User: The target is a Gammaproteobacteria protein containing a dual specificity phosphatase catalytic domain.
Target sequence: MKKLIILLTLLTLVTAQAQQAKKQLVPVKRIPYTQKLFQHDNVYIGPQPSYVDFATIKNAGITKVINMRTPEEMKELRFYEDYLLEKAGIQYSLIPIGGKDHKYSPAKLEEFAKQMDSADGKVLLHCRSGHRASQLWAAYLVKYKGKTPDEALAMVADMGWWPMPMEALLDKKLHVSIEE
Starting minibinder: MEKVIELVEEVVEQYEQMFEEIKVIISESEKYITLALSLKIMGVKTDRTVTFPKEIADSPKLRSIVYDKLDDKLDDYLLKMASNYKNGKVTFVE
How does the binder sit?

Model: All structures and outcomes here are computed predictions, not assay results. The binder's first helix lies against the target's Gly98, Lys100 and Tyr104. Its third helix presents aspartates to target Arg128 and His131, and its last strand pairs with the target strand around His175. The best design so far serves as the reference.

User: Is the Q17D mutant worse at binding than the reference?

Model: Yes, it is predicted to be worse. In the first helix, Gln17 rests against target Lys103 and Tyr104 and hydrogen-bonds to the latter's backbone. The mutant has no reliable pose, but the shorter, charged aspartate probably cannot reproduce that bond.

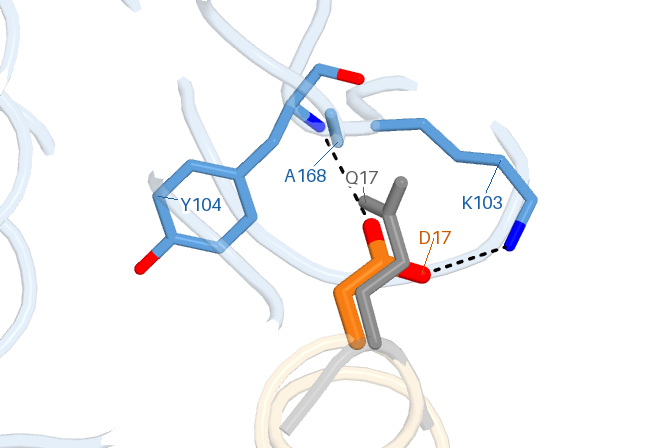
Q17D beside target Lys103 and Tyr104, with the old side chain gray, the new one orange and target residues blue. The close-ups each come from a single predicted structure, whose polar contacts are dashed; a bond that most other predictions lack is treated as absent in the text.

User: What's the likely effect of Q14E with L79Y?

Model: Likely a loss in binding. Gln14 touches target Glu73 and Gly98, while Leu79, in the third helix, meets target His131. The mutant cannot be placed with confidence. Charge repulsion from Glu73 or crowding by the tyrosine could be responsible.

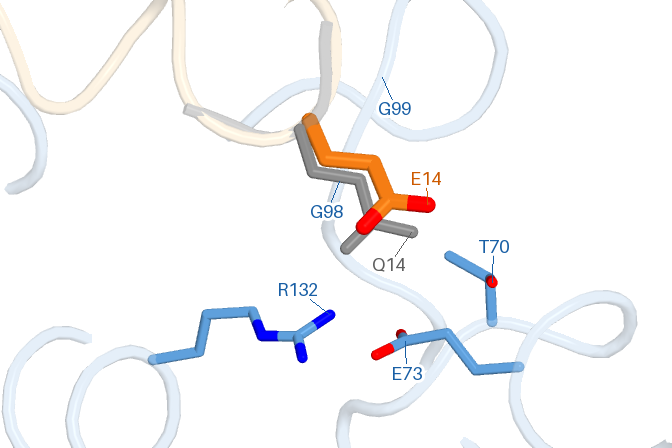
Q14E with target Thr70, Glu73 and Gly98.

User: Verdict on F92W?

Model: Neutral, by prediction. On the last strand, Phe92 nestles among target Val142, Pro149, Leu170, Lys172 and Leu174. Tryptophan keeps these partners, so this largely hydrophobic pocket seems to accept a bigger ring without rewarding it.

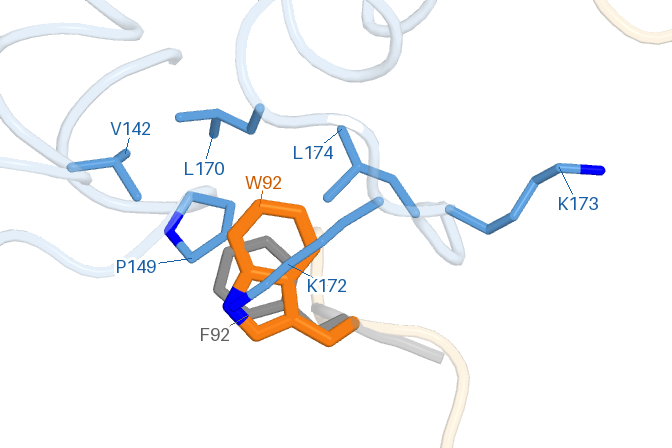
F92W among target Val142, Pro149, Leu170 and Leu174.

User: Does D75N bind worse than the reference?

Model: No, they're predicted to be comparable. Asp75, in the third helix, hydrogen-bonds to target Ser129 and His131, whereas asparagine only leans on His131. Binder Lys86 also loses its salt bridge to target Asp158, while Leu79 gains contact with target Met159. Those polar links appear dispensable here.

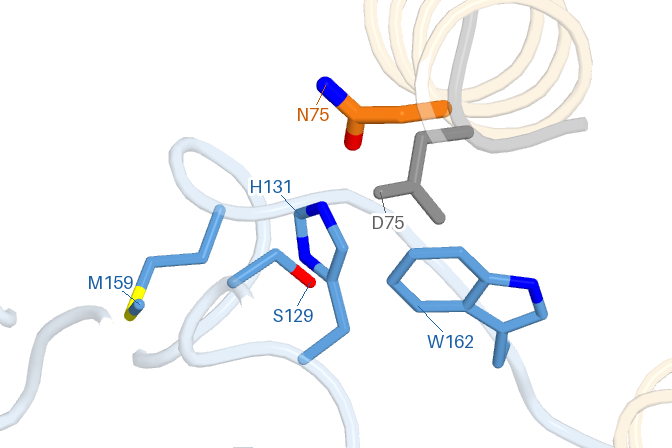
D75N beside target Ser129 and His131.

User: What should I expect from Q17P with L78P?

Model: Likely a large loss in binding. The substitutions remove Gln17's hydrogen bond and Leu78's packing against target Trp162, and no dependable pose emerges. Proline lacks the backbone NH that helices rely on, so either could distort its helix.

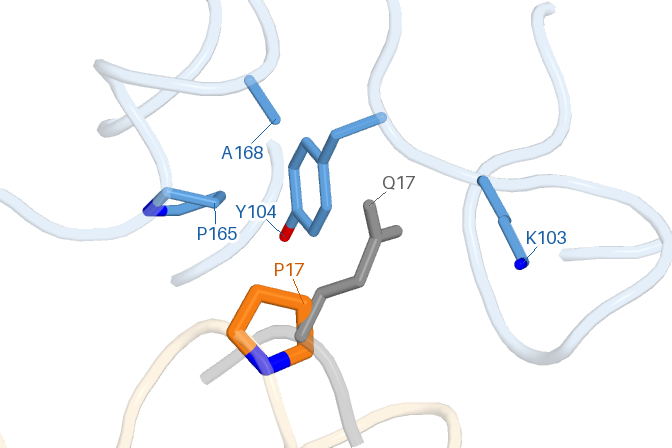
Q17P near target Lys103 and Tyr104.

User: And the verdict on Q17F?

Model: Strongly detrimental in the prediction. A phenylalanine side chain cannot hydrogen-bond to the backbone of target Tyr104, and the pose is again uncertain. Together with Q17D, this suggests the site wants glutamine's reach and its amide.

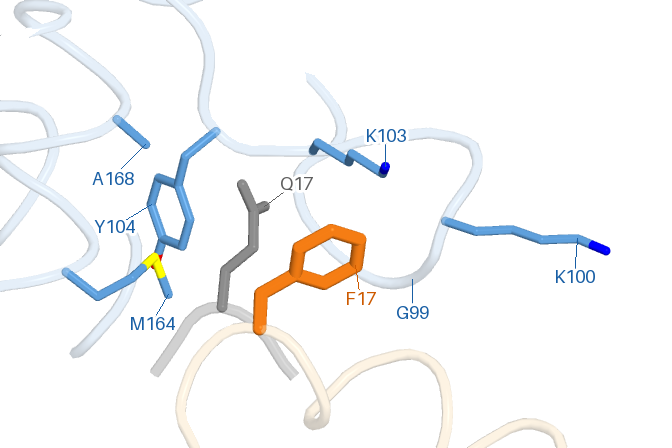
Q17F near target Lys100, Lys103 and Tyr104.

User: Is E13D a weaker binder than the reference?

Model: No, it is predicted to be better. Glu13, in the first helix, simply touches target Lys100. Aspartate adds contact with target Gly99 and a hydrogen bond to the Lys100 backbone, although binder Ala82 leaves target Trp161. The shorter side chain apparently positions its carboxylate well for this loop. This mutant becomes the reference.

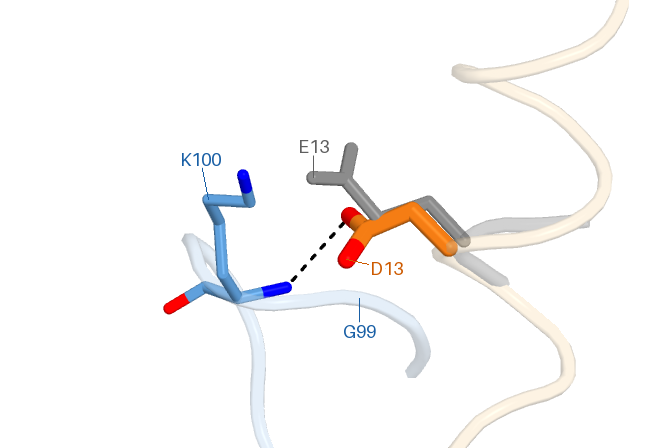
E13D beside target Gly99 and Lys100.

User: What's the likely effect of D13E with F92I?

Model: Likely a large loss in binding. The restored glutamate only grazes target Gly99 and Lys100, giving up the backbone bond. Isoleucine misses target Val142 and Leu170, which Phe92 reaches. Hydrogen bonds from binder Gln14 to target Thr70 and binder Val90 to target Asp150 also disappear. Undoing E13D presumably costs something, and an underfilled pocket may add to it.

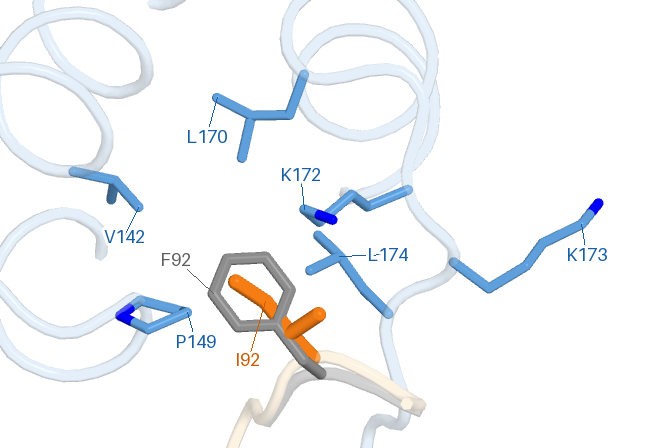
F92I among target Val142, Pro149, Leu170 and Leu174.

User: Verdict on T91R with V93Y?

Model: Predicted to be strongly detrimental. Thr91 and Val93 pair through their backbones with target His175 and Lys173, respectively. Arg91 and Tyr93 pair instead with target Ser177 and His175, so the strand slips by two residues. The pose shifts, and the third helix loses contacts with target Ser129 and His131. Either bulky side chain might disfavor the original register.

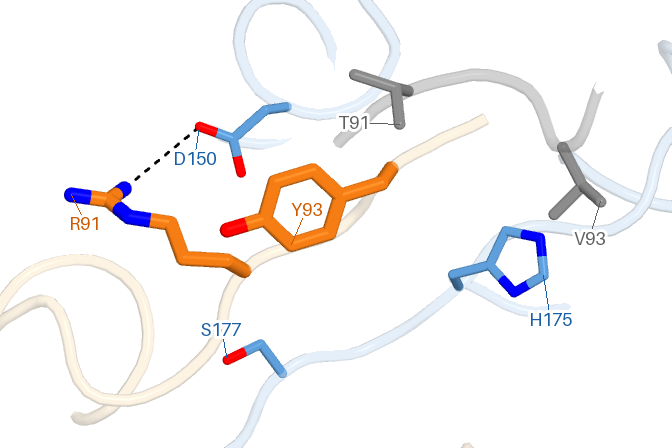
T91R and V93Y near target His175 and Ser177, with the old binder laid onto the new pose.

User: Is F92Y worse at binding than the reference?

Model: Yes, the prediction is worse. Tyrosine keeps target Pro149, Lys172 and Leu174 but loses Val142 and Leu170, and binder Leu79 parts from target His131. The hydroxyl may be unwelcome at the pocket's hydrophobic end.

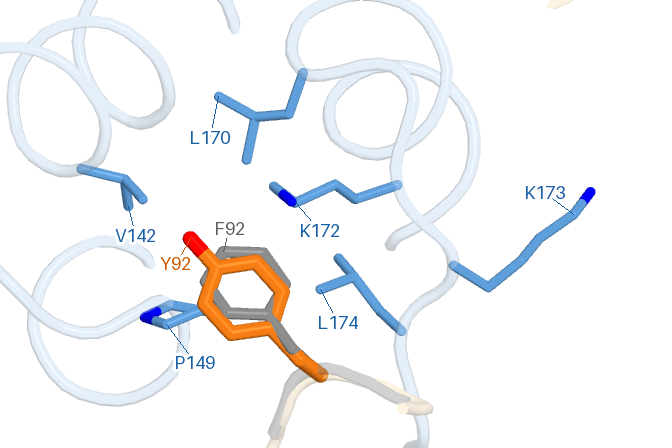
F92Y among target Val142, Pro149, Leu170 and Leu174.

User: What is D75T likely to do?

Model: Likely weaken binding. Threonine still touches target His131 but drops the hydrogen bond to target Ser129, while binder Ala82 regains target Trp161. Asparagine loses that bond too without penalty, so threonine's branched shape, awkward in a helix, is a more plausible cause.

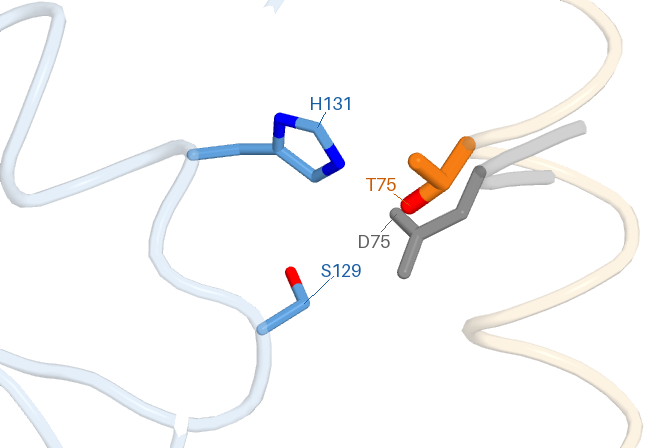
D75T beside target Ser129 and His131.

User: Verdict on Q14N with M18D?

Model: Beneficial, by prediction. Asn14 stays against target Gly98 but gives up glutamine's hydrogen bond to target Thr70. Nearby in the first helix, Met18 packs against target Trp162 and Pro165, whereas Asp18 touches Trp162 and hydrogen-bonds to it, plausibly through the indole NH. Binder Asp72 gains a salt bridge to target Arg128 and Ile41 reaches target Met164, though Asp71 now lies near the like-charged target Glu73. Neither substitution can be credited alone, and both carry into the new reference.

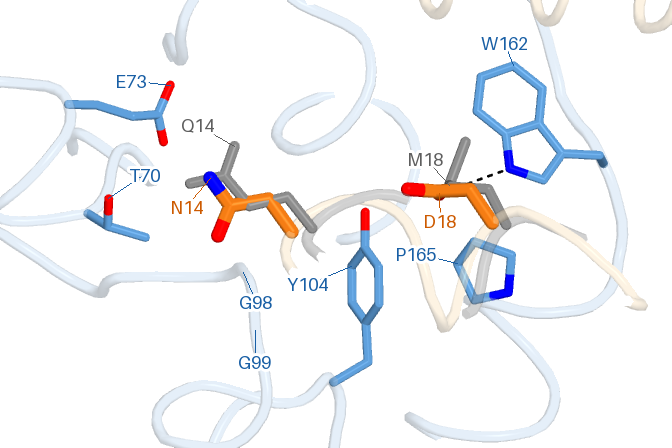
Q14N and M18D with target Thr70, Gly98, Trp162 and Pro165.

User: On this reference, does F92Y bind worse?

Model: No, here they're predicted to be comparable. Tyrosine again misses target Val142 and Leu170, and binder Tyr85 loses target Ile178. The contacts don't explain the milder outcome, but the hydroxyl's cost seems to depend on the surrounding design. Phe92 stays.

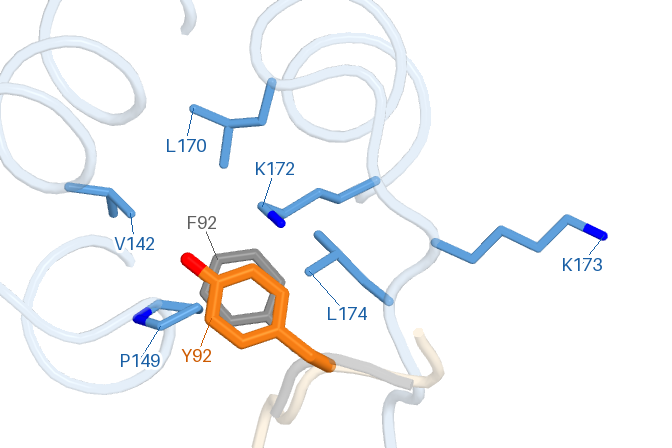
F92Y with target Val142, Pro149 and Leu170.

User: What's the likely effect of D18A with D72L?

Model: Likely a large loss in binding. Ala18 merely brushes target Trp162, with no hydrogen bond. In the third helix, Leu72 forfeits the salt bridge to target Arg128 and finds no lasting partner. Binder Asp13 also loses its hold on target Gly99 and Lys100. Both removed carboxylates may matter, but their shares cannot be separated.

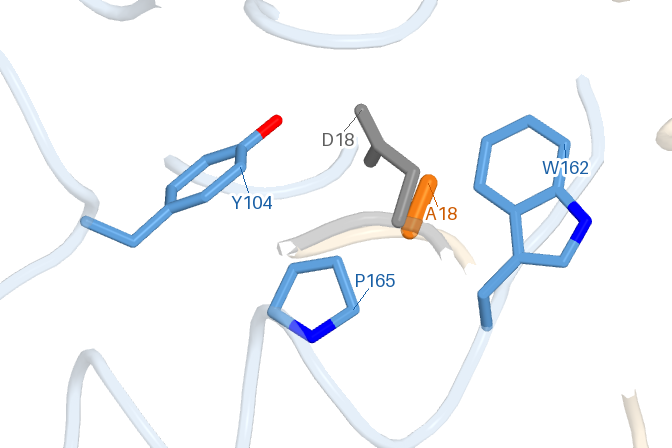
D18A near target Tyr104, Trp162 and Pro165.

User: Verdict on D71E?

Model: Strongly detrimental, according to the prediction. Like aspartate, glutamate at this third-helix position forms a salt bridge with target Arg128 and sits near target Glu73, so its own contacts don't explain the result. Binder Glu10 and Arg63 lose target Glu72 and Lys75, while Met42 gains target Pro163 and Val176. The extra length may nudge the binder's seating.

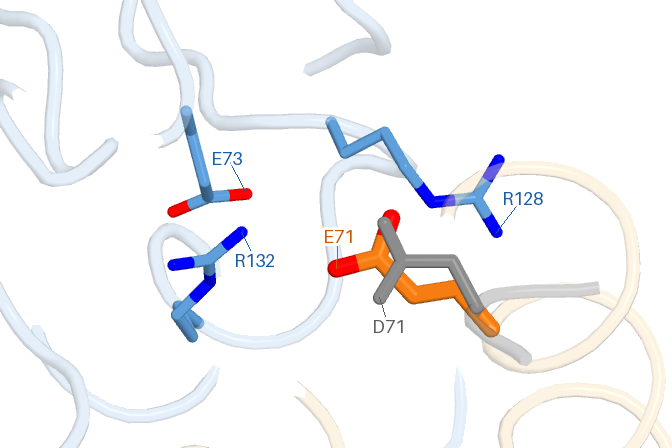
D71E with target Glu73, Arg128 and Arg132.

User: Which design is best overall, and what does this target want?

Model: The best carries E13D, Q14N and M18D. It has a confidently modelled interface and is predicted to bind far better than the start.
Final sequence: MEKVIELVEEVVDNYEQDFEEIKVIISESEKYITLALSLKIMGVKTDRTVTFPKEIADSPKLRSIVYDKLDDKLDDYLLKMASNYKNGKVTFVE

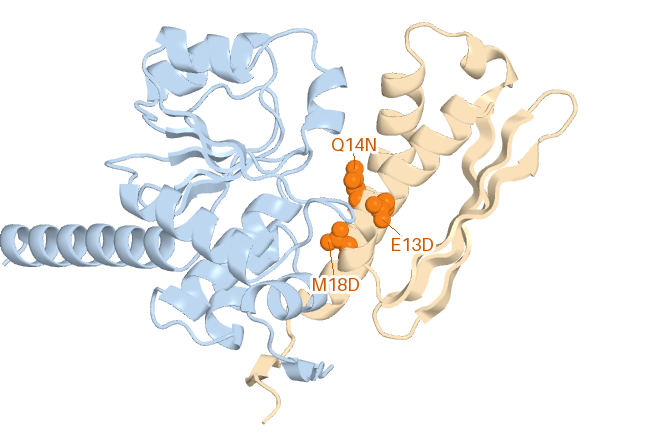
The final complex, with the target pale blue, the binder pale orange and the side chains changed from the start as orange spheres.

In the first helix, the predictions favor precisely sized polar side chains: Asp13 for the backbone of target Lys100, Gln17 for that of target Tyr104, and Asn14 together with Asp18, which bonds to target Trp162. In the third helix, they favor aspartates at 71 and 72 facing target Arg128, with aspartate or asparagine at 75 beside target His131. The last strand does best in its original register, with Thr91 and Val93 retained and phenylalanine or tryptophan at 92 filling the pocket by target Val142 and Leu170.

They disfavor replacing Gln17, lengthening Asp13 or Asp71, threonine at 75, prolines in the helices, and bulky residues at 91 and 93 together. Tyrosine at 92 is neutral at best.